# An antibody Fv against ATP synthase F1 subunit epsilon

The starting design was an antibody Fv set against a largely β-stranded surface of ATP synthase F1 subunit epsilon, from unclassified Candidatus Pelagibacterales. Every structure and binding effect we discuss was computed, and none was measured at the bench.

Target: MSDLFNFSVVTPEQTYLDGEASMVVVPGIEGDIGFLANHANIITSLRPGTIVVTSDKDTNSFNVEKGFVKFSENKLLVVAEGIVSE

Starting design: VH: QVQLVQSGGGVVQPRRSLRLSCAASGFTFSSKDMHWVRQAPGKGLEWVAVILNDGSLSYYADSVKGRFTVSRDNSKNTLYLQMNSLRAEDTSVYYCAREGPLDPKTKGWTLVLDTWGQGTLVTVSS VL: QPVLTQPPSASGSPGQRVTISCSGSSSNIGVLLVNWYQQLPGTAPKLLIYSNNKRPSGVPDRFSGSKSGTSASLAISGLQSEDEAVYYCAALDVSLITEEVFGGGTKLTVL

The predicted pose of the binder on its target:
């Protein structure tokens, strides 16, 4: 059983995606970052690339053009622009 | 009830130091990122600093970087701002504030300061 | 200069509707959510509107927020004398990681 953490993806118009995940992989400017529950605190910018969200038994992905992520309080915030579903 | 009670202000000469305190109650302090925001007399709000919930990372406005240090003692539910090398332009009311989602139905991240302390006046005067 | 631009003052008579504007850029309001704070005279700021248009518990529904493009707006209907305060818009800026940027504030006078 994988531990869960809350996440949000925020766009100019609304909260784009909100939920719980066991893993989120983001395209950080210094390389891909995989987040698990109780990950160390980090704030970093995103490069264009794919975000992969794993929750329960499902895996979802979508592309972003730019933004940043913050992991703190066992929560992940993705602030993103240019989201394109795959 | 959620509460932030501030102390430690006063009148101080330039290039001296002062330490502000912000005592938290009514919530799990160690689960929340905490901020300092200041307001010069007759002016608007200016963000000063943030410290993440576990104290591992801190970020500062350029105007105070290198002079101010934010810290927290999660065992005492207390947030601090150490202000060194004070300047006249640092004269302000200093507010501590809690970051977080305030609506239980808004899961995930809402980047907002939902609870503020009462403010502490710091006057830097010769 | 504040990153977000607000008119320095606004006014209205009791019962009227007043709108306070907030102008930003593509790096903040254009891509991120807007919050509004109310500061009554002699008091600390208080959260009034978050996530563009949501009200915390205890804030009357005569306060409403909206966002279009790089601008946001706070509307107050049924204006009351107790609404006399300074109103600040705020947003995160993608170029200023972790920092909430504020507008310069709008002093609302109830005539």
């Amino acid at each position: 059983m994988s531990d869960l953490f809350n996440f949000s993806v925020v766009t100019p118009e609304q909260t784009y995606l909100d939920g719980e995940a066991s893993m989120v992989v983001v395209p950080g400017i210094e390389g891909d970052i995989g987040f698990l529950a109780n990950h160390a605190n980090i704030i970093t910018s995103l490069r264009p690339g794919t975000i992969v969200v794993t929750s329960d038994k499902d895996t979802n992905s979508f592309n972003v053009e730019k933004g940043f992520v913050k992991f703190s309080e066992n929560k992940l915030l993705v602030v993103a622009e240019g989201i394109v579903s795959e | 009830q959620v509460q932030l009670v501030q102390s430690g202000g006063g009148v101080v000469q330039p290039r001296r130091s002062l330490r502000l305190s912000c005592a938290a109650s009514g919530f799990t302090f160690s689960s929340k990122d905490m901020h300092w925001v200041r307001q010069a007399p007759g002016k608007g709000l200016e963000w000063v600093a943030v410290i993440l919930n576990d104290g591992s990372l801190s970020y500062y406005a350029d105007s105070v970087k290198g002079r101010f240090t934010v810290s927290r003692d999660n065992s005492k539910n207390t947030l601090y701002l150490q202000m060194n090398s004070l300047r006249a332009e640092d004269t302000s009311v200093y507010y501590c504030a809690r970051e977080g989602p305030l609506d239980p139905k808004t899961k995930g991240w809402t980047l907002v300061l939902d609870t503020w302390g009462q403010g502490t006046l710091v006057t830097v005067s010769s | 200069q504040p990153v977000l631009t607000q008119p320095p003052s606004a006014s209205g008579s009791p019962g009227q509707r007043v709108t306070i504007s907030c102008s930003g850029s593509s790096s903040n309001i254009g891509v991120l959510l807007v919050n509004w704070y109310q500061q009554l005279p002699g008091t600390a700021p208080k959260l009034l509107i978050y996530s563009n248009n949501k009200r915390p518990s205890g804030v009357p529904d005569r306060f409403s927020g909206s966002k279009s493009g790089t601008s946001a707006s706070l509307a107050i209907s049924g204006l009351q004398s107790e609404d006399e305060a300074v109103y600040y818009c705020a947003a995160l800026d993608v170029s200023l990681i972790t920092e909430e940027v504020f507008g310069g504030g709008t002093k609302l006078t109830v005539l």

Numbering runs sequentially along each chain. Antibody residues are labelled heavy-chain or light-chain, and the others belong to the target.

The heavy-chain loops covered the target's N41 to I43 and the charged stretch from K70 to K75, with CDR-H3 reaching S8 and D18. The light-chain loops lay over a more hydrophobic area around V10, P12, F68 and V79.

## Candidate 1

We begin in CDR-L1 with light-chain L32->N, where leucine had packed against the target's V79. Predicted affinity fell, and no reliable pose emerged. A polar amide is probably a poor partner for valine's hydrocarbon side chain.

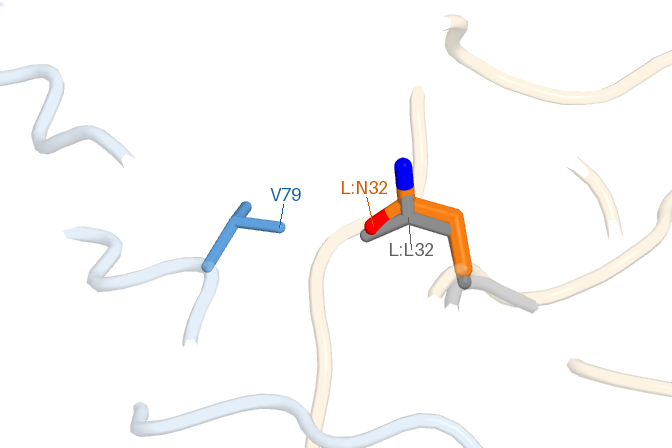
Light-chain L32->N near the target's V79, with the old side chain gray, the new one orange and target residues blue. In every panel, a dashed line is a polar contact in that particular model; the text goes by what most predictions agree on, which may be fewer bonds.

## Candidate 2

Two CDR-H3 substitutions came together, heavy-chain E99->D and G108->L. The glutamate had formed a salt bridge with K70, and the glycine backbone had hydrogen-bonded to D18.

The pair was predicted to be damaging and left the pose uncertain. Aspartate may fall short of K70, or leucine may crowd a tight turn, but we cannot separate the two effects.

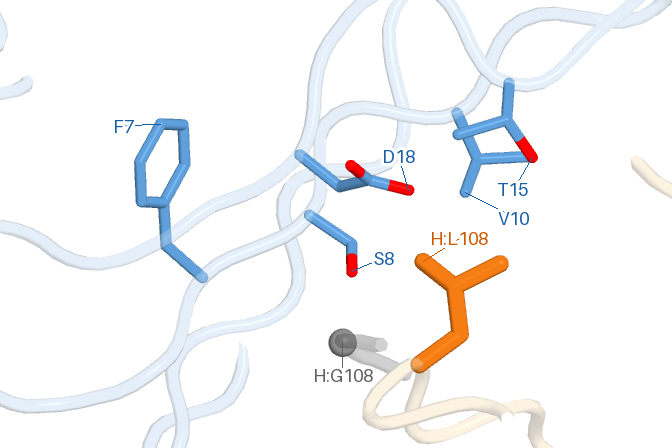
Heavy-chain G108->L beside the target's S8, V10 and D18.

## Candidate 3

Heavy-chain D33->S altered a busy CDR-H1 position. The aspartate had a salt bridge to K70 and hydrogen bonds to S72 and, through backbone, E73, although it also sat near E73's like charge.

Predicted affinity was lower, with no dependable placement. Losing the salt bridge plausibly outweighed any relief from repulsion.

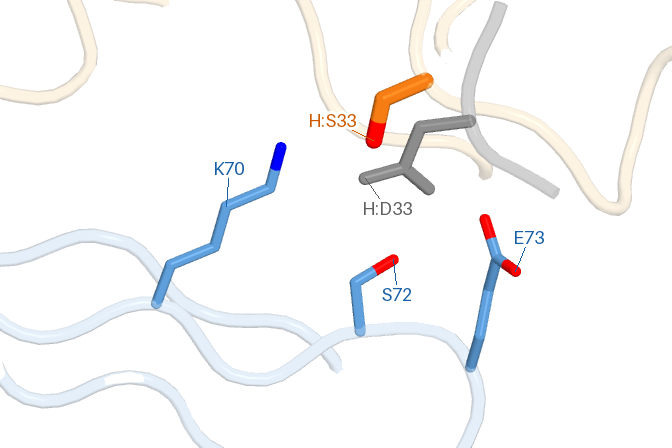
Heavy-chain D33->S with the target's K70, S72 and E73.

## Candidate 4

In CDR-L3, light-chain I97->L exchanged isomers at a residue resting on I43. Predicted affinity dropped, and the complex could not be modelled with confidence. Both side chains are hydrophobic, so the position of the branch probably mattered.

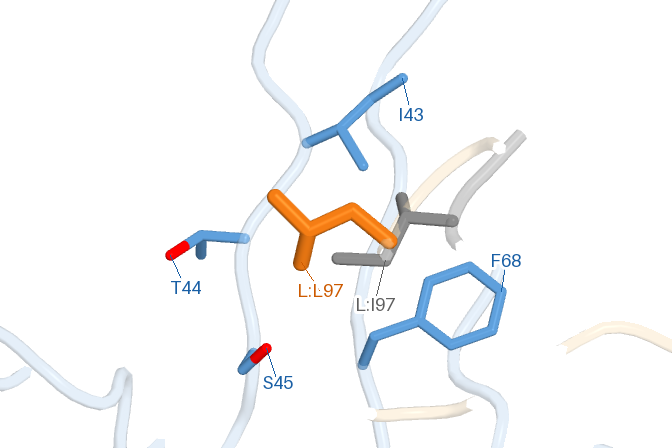
Light-chain I97->L near the target's I43 and F68.

## Candidate 5

Heavy-chain K107->A shortened a CDR-H3 lysine that only grazed D18. This was predicted to be damaging, and no clear pose resulted. So slight a contact explains little, though longer-range attraction to the aspartate may have counted.

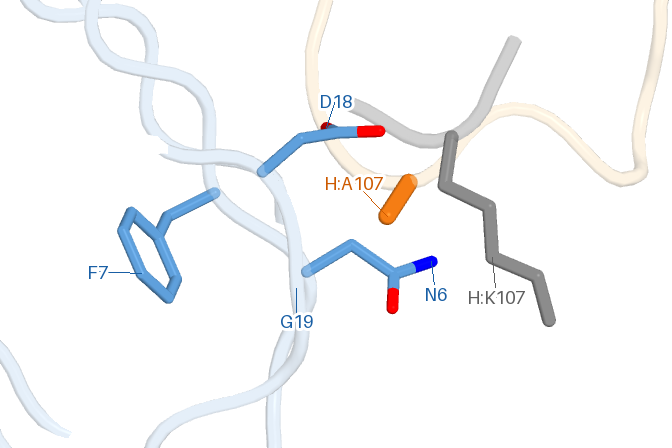
Heavy-chain K107->A near the target's N6 and D18.

## Candidate 6

Next came heavy-chain L57->W in CDR-H2, where leucine lay against N41 and I42. The candidate had lower predicted affinity and an unresolved binding mode. The indole may have been too bulky for that spot.

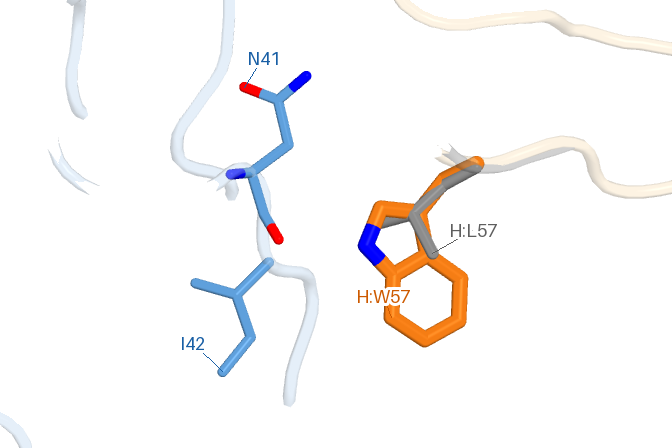
Heavy-chain L57->W beside the target's N41 and I42.

## Candidate 7

Heavy-chain Y59->T, in CDR-H2, was combined with light-chain I97->L. Both original residues packed on I43.

Predicted affinity fell, with no trustworthy pose. Threonine would probably cover less of I43, but the light-chain substitution had already lost ground alone, so threonine's own effect remains unknown.

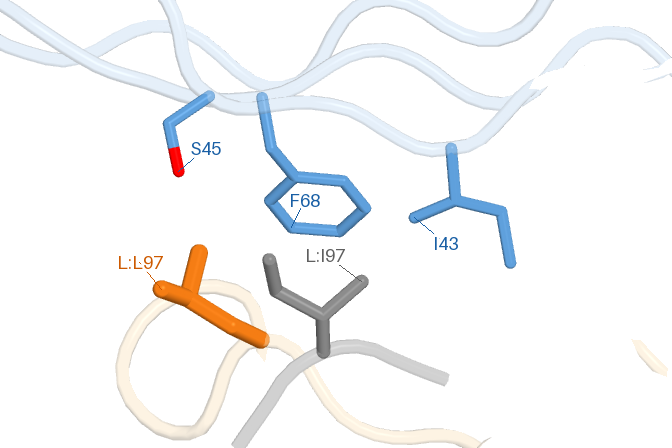
Light-chain I97->L with the target's I43, S45 and F68.

## Candidate 8

Heavy-chain K107->H and light-chain T98->Y changed two peripheral CDR3 residues, which had just brushed D18 and I43 respectively. The pair was predicted to be tolerated, leaving things about level, and the starting design remained the best design so far.

The histidine packed on D18 and made a backbone hydrogen bond to S8. The tyrosine lay against I43, F68 and K70, hydrogen-bonding to the last. However, heavy-chain G108 lost its bond to D18, which may have offset those gains.

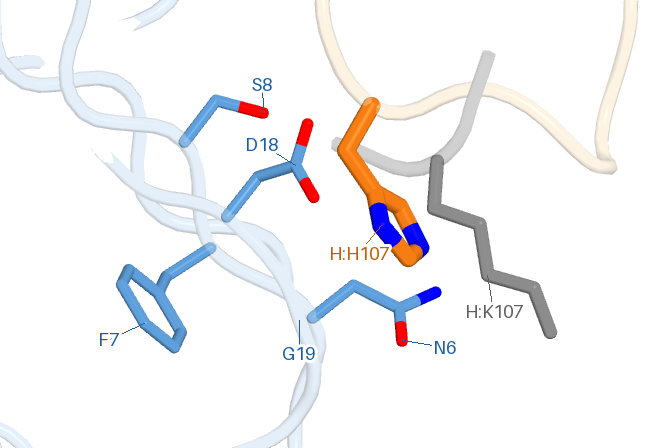
Heavy-chain K107->H near the target's S8 and D18.

## Candidate 9

Heavy-chain S56->D put a negative charge in CDR-H2, where serine had made only glancing contact with N41. Predicted affinity was lower and the pose doubtful. The contacts offer no clear explanation.

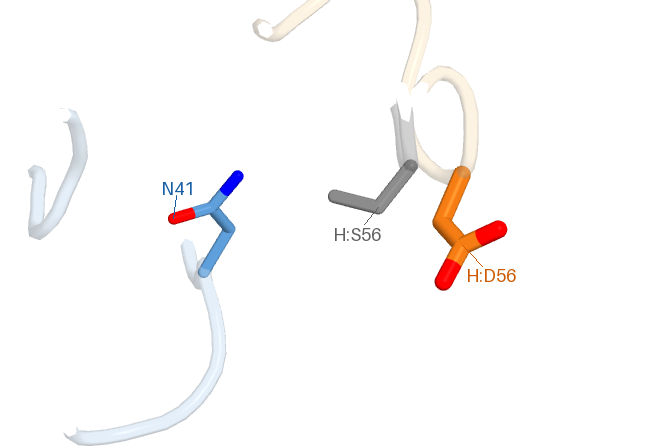
Heavy-chain S56->D beside the target's N41.

## Candidate 10

Heavy-chain N53->Q lengthened a CDR-H2 amide that had hydrogen-bonded to N41 and packed on E73. Predicted affinity rose, making this the best design so far.

Glutamine kept a hydrogen bond to N41 and also packed against it, and the pose shifted. Heavy-chain K32 gained a salt bridge with E73, while heavy-chain L52 met I43 and heavy-chain L102 met E73. Heavy-chain D33 gave up its bonds to K70, S72 and E73. The extra methylene may have allowed a better overall seating, with a positive partner for E73.

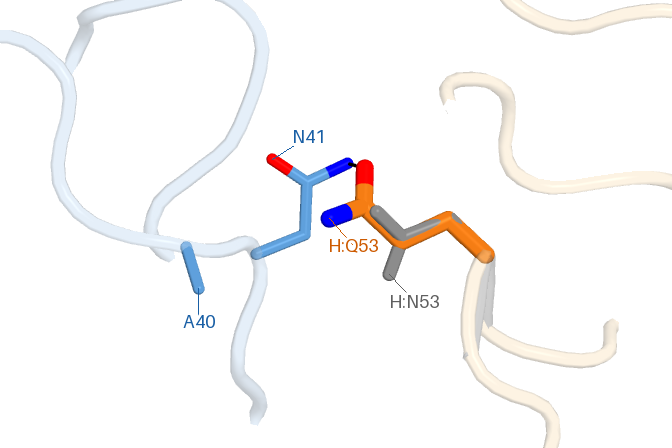
Heavy-chain N53->Q with the target's A40 and N41.

## Candidate 11

On that new background came light-chain S26->V and V31->A, both in CDR-L1. The serine had hydrogen-bonded to the backbone of P12 and touched E13, and the valine had packed on V10 and Q14.

Predicted affinity fell sharply, and no convincing pose was found. One substitution removed a hydroxyl and the other trimmed hydrophobic surface, so either could be responsible.

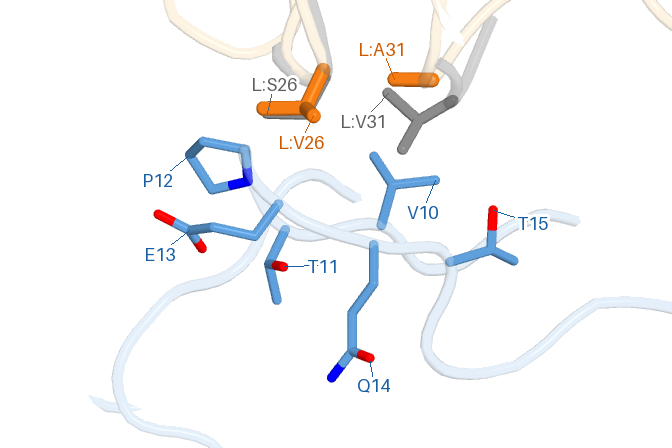
Light-chain S26->V and V31->A along the target's V10 to T15.

## Candidate 12

Heavy-chain L102->Q in CDR-H3 was paired with light-chain S27->G in CDR-L1. The leucine had lain against E73 and K75, while the serine had packed on P12 and shared a backbone-to-backbone hydrogen bond with it.

Together they were predicted to be advantageous, and both were carried forward. Glutamine still packed on K75, glycine kept the backbone bond, and heavy-chain E99 gained a hydrogen bond to S72. A polar residue may suit those charged neighbours, and glycine may ease the loop's fit, but neither was tested alone.

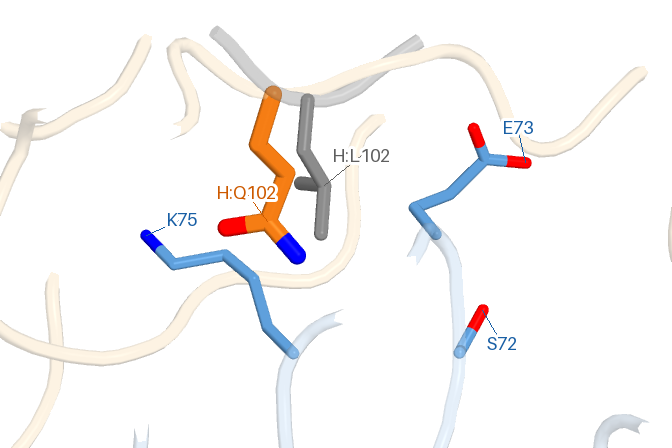
Heavy-chain L102->Q near the target's S72, E73 and K75.

## Candidate 13

Heavy-chain Q102->Y and light-chain V31->K replaced the glutamine on K75 and the valine on V10 and Q14. Predicted affinity was much lower, without a credible pose.

The ring may have crowded K75, or the charge may have been unwelcome beside V10. Both candidates that changed light-chain V31 lost heavily, though each carried a second substitution.

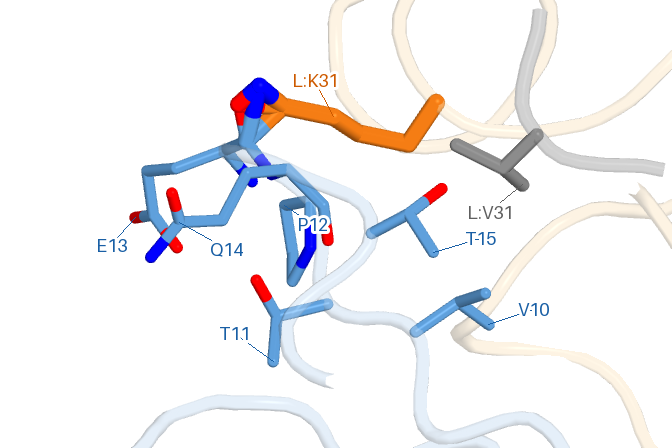
Light-chain V31->K facing the target's V10, P12 and Q14.

## Candidate 14

Heavy-chain D33->A revisited an aspartate that, in the shifted pose, hydrogen-bonded to N41 and packed against it. The substitution was predicted to be damaging.

Alanine made no lasting target contact. Heavy-chain Q53 gained a hydrogen bond to N41 and heavy-chain Q102 touched E73, but heavy-chain E99 and G108 lost their bonds to S72 and S8, and light-chain L32 left L77. Since serine also lost ground here, the carboxylate seems useful in either pose.

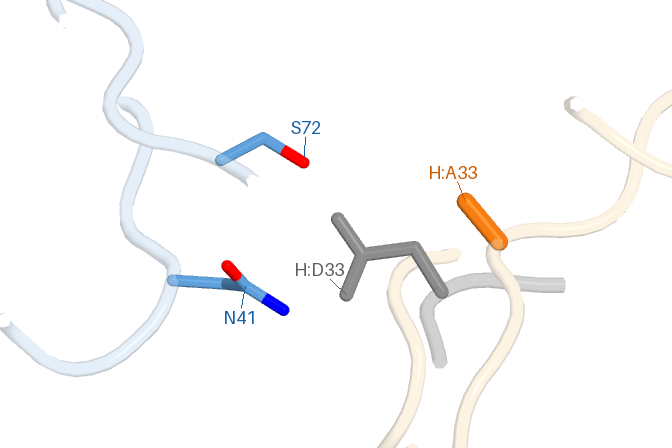
Heavy-chain D33->A with the target's N41 and S72.

## Candidate 15

Heavy-chain W109->L changed the CDR-H3 tryptophan that lay across K70 to S72 and K75 to L77. Predicted affinity fell steeply, and the placement became unreliable. Leucine probably lacked the broad, flat face needed to cover these strands.

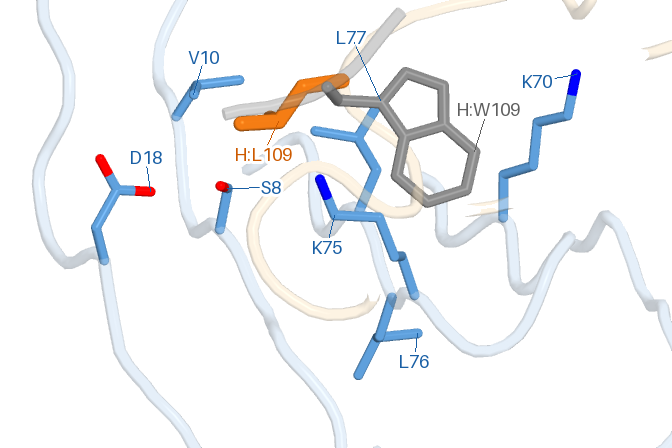
Heavy-chain W109->L near the target's K70, K75, L76 and L77.

## Candidate 16

Heavy-chain P101->L replaced a CDR-H3 proline that scarcely reached E73. This was predicted to be severely damaging, and no firm pose emerged. Direct contact does not account for that, but the proline may have held the loop in shape.

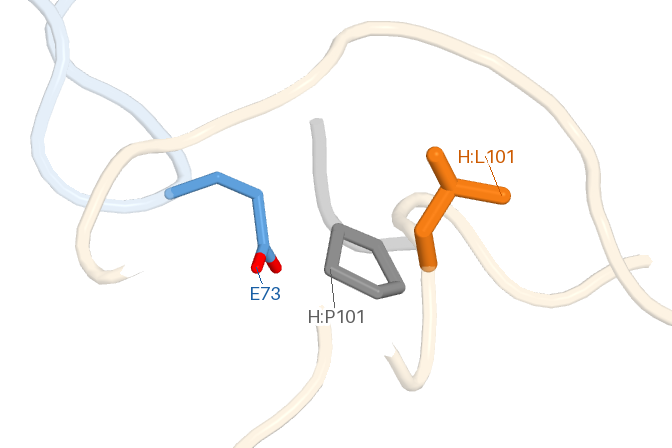
Heavy-chain P101->L beside the target's E73.

## Candidate 17

Heavy-chain W109->F put a smaller ring in place of the tryptophan spanning K70 to S72 and K75 to L77. Predicted affinity was higher, and the substitution was kept.

Phenylalanine still packed on K70, K75, L76 and L77, but no longer on F71 or S72. Taken with the leucine result, this suggests that the site favors an aromatic face, and that a single ring fits more comfortably.

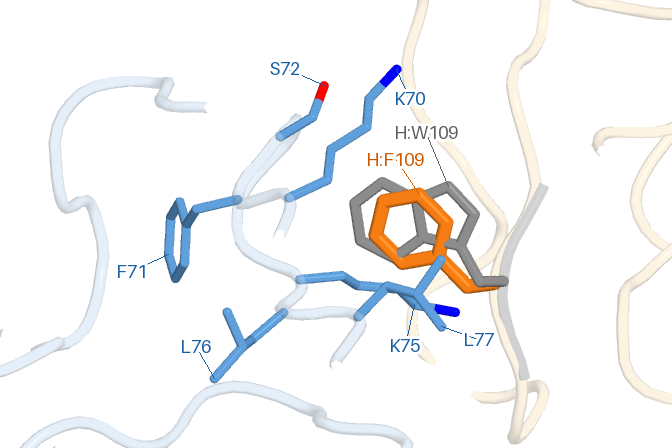
Heavy-chain W109->F against the target's K70, K75, L76 and L77.

## The resulting design and the target's preferences

Candidate 17 was the best overall, carrying heavy-chain N53->Q, L102->Q and W109->F with light-chain S27->G. Its predicted affinity was far higher than the starting design's, and its interface was modelled confidently.

Final design: VH: QVQLVQSGGGVVQPRRSLRLSCAASGFTFSSKDMHWVRQAPGKGLEWVAVILQDGSLSYYADSVKGRFTVSRDNSKNTLYLQMNSLRAEDTSVYYCAREGPQDPKTKGFTLVLDTWGQGTLVTVSS VL: QPVLTQPPSASGSPGQRVTISCSGSSGNIGVLLVNWYQQLPGTAPKLLIYSNNKRPSGVPDRFSGSKSGTSASLAISGLQSEDEAVYYCAALDVSLITEEVFGGGTKLTVL

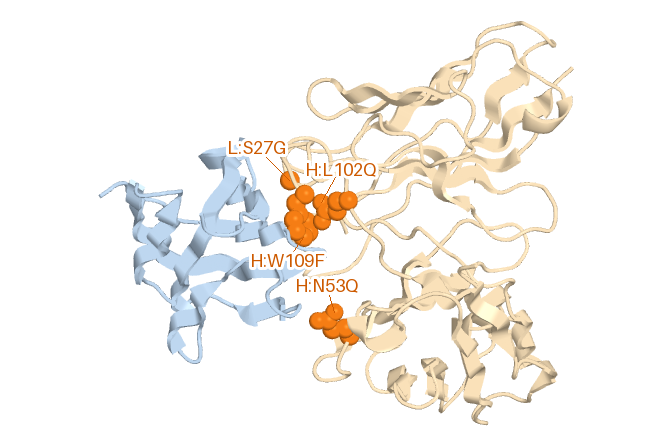
The final complex, with the target pale blue, the antibody pale orange and the side chains that differ from the start as orange spheres.

What should we take from this? The predictions favor an aromatic residue at heavy-chain 109, best as phenylalanine, lying on L77 and the stems of K70 and K75. Around it they favor complementary charges, with heavy-chain E99 facing K70 and heavy-chain K32 facing E73. The target's N41 suits hydrogen-bonding partners, here heavy-chain D33 and Q53.

Hydrophobic side chains carry much of the rest. Heavy-chain L52 and Y59 and light-chain I97 cover I43, while light-chain V31 and L32 meet V10 and L77. Backbone hydrogen bonds tie CDR-H3 to N6, S8 and K75, and CDR-L1 to P12. The predictions also favor keeping heavy-chain P101, and favor heavy-chain Q102 and light-chain G27 as a pair.

They argue against leucine at heavy-chain 109 or light-chain 97, asparagine at light-chain 32, tryptophan at heavy-chain 57, and removing the carboxylate at heavy-chain 33. Even lightly touching residues deserve care, since alanine at heavy-chain 107 and aspartate at heavy-chain 56 each lowered predicted affinity.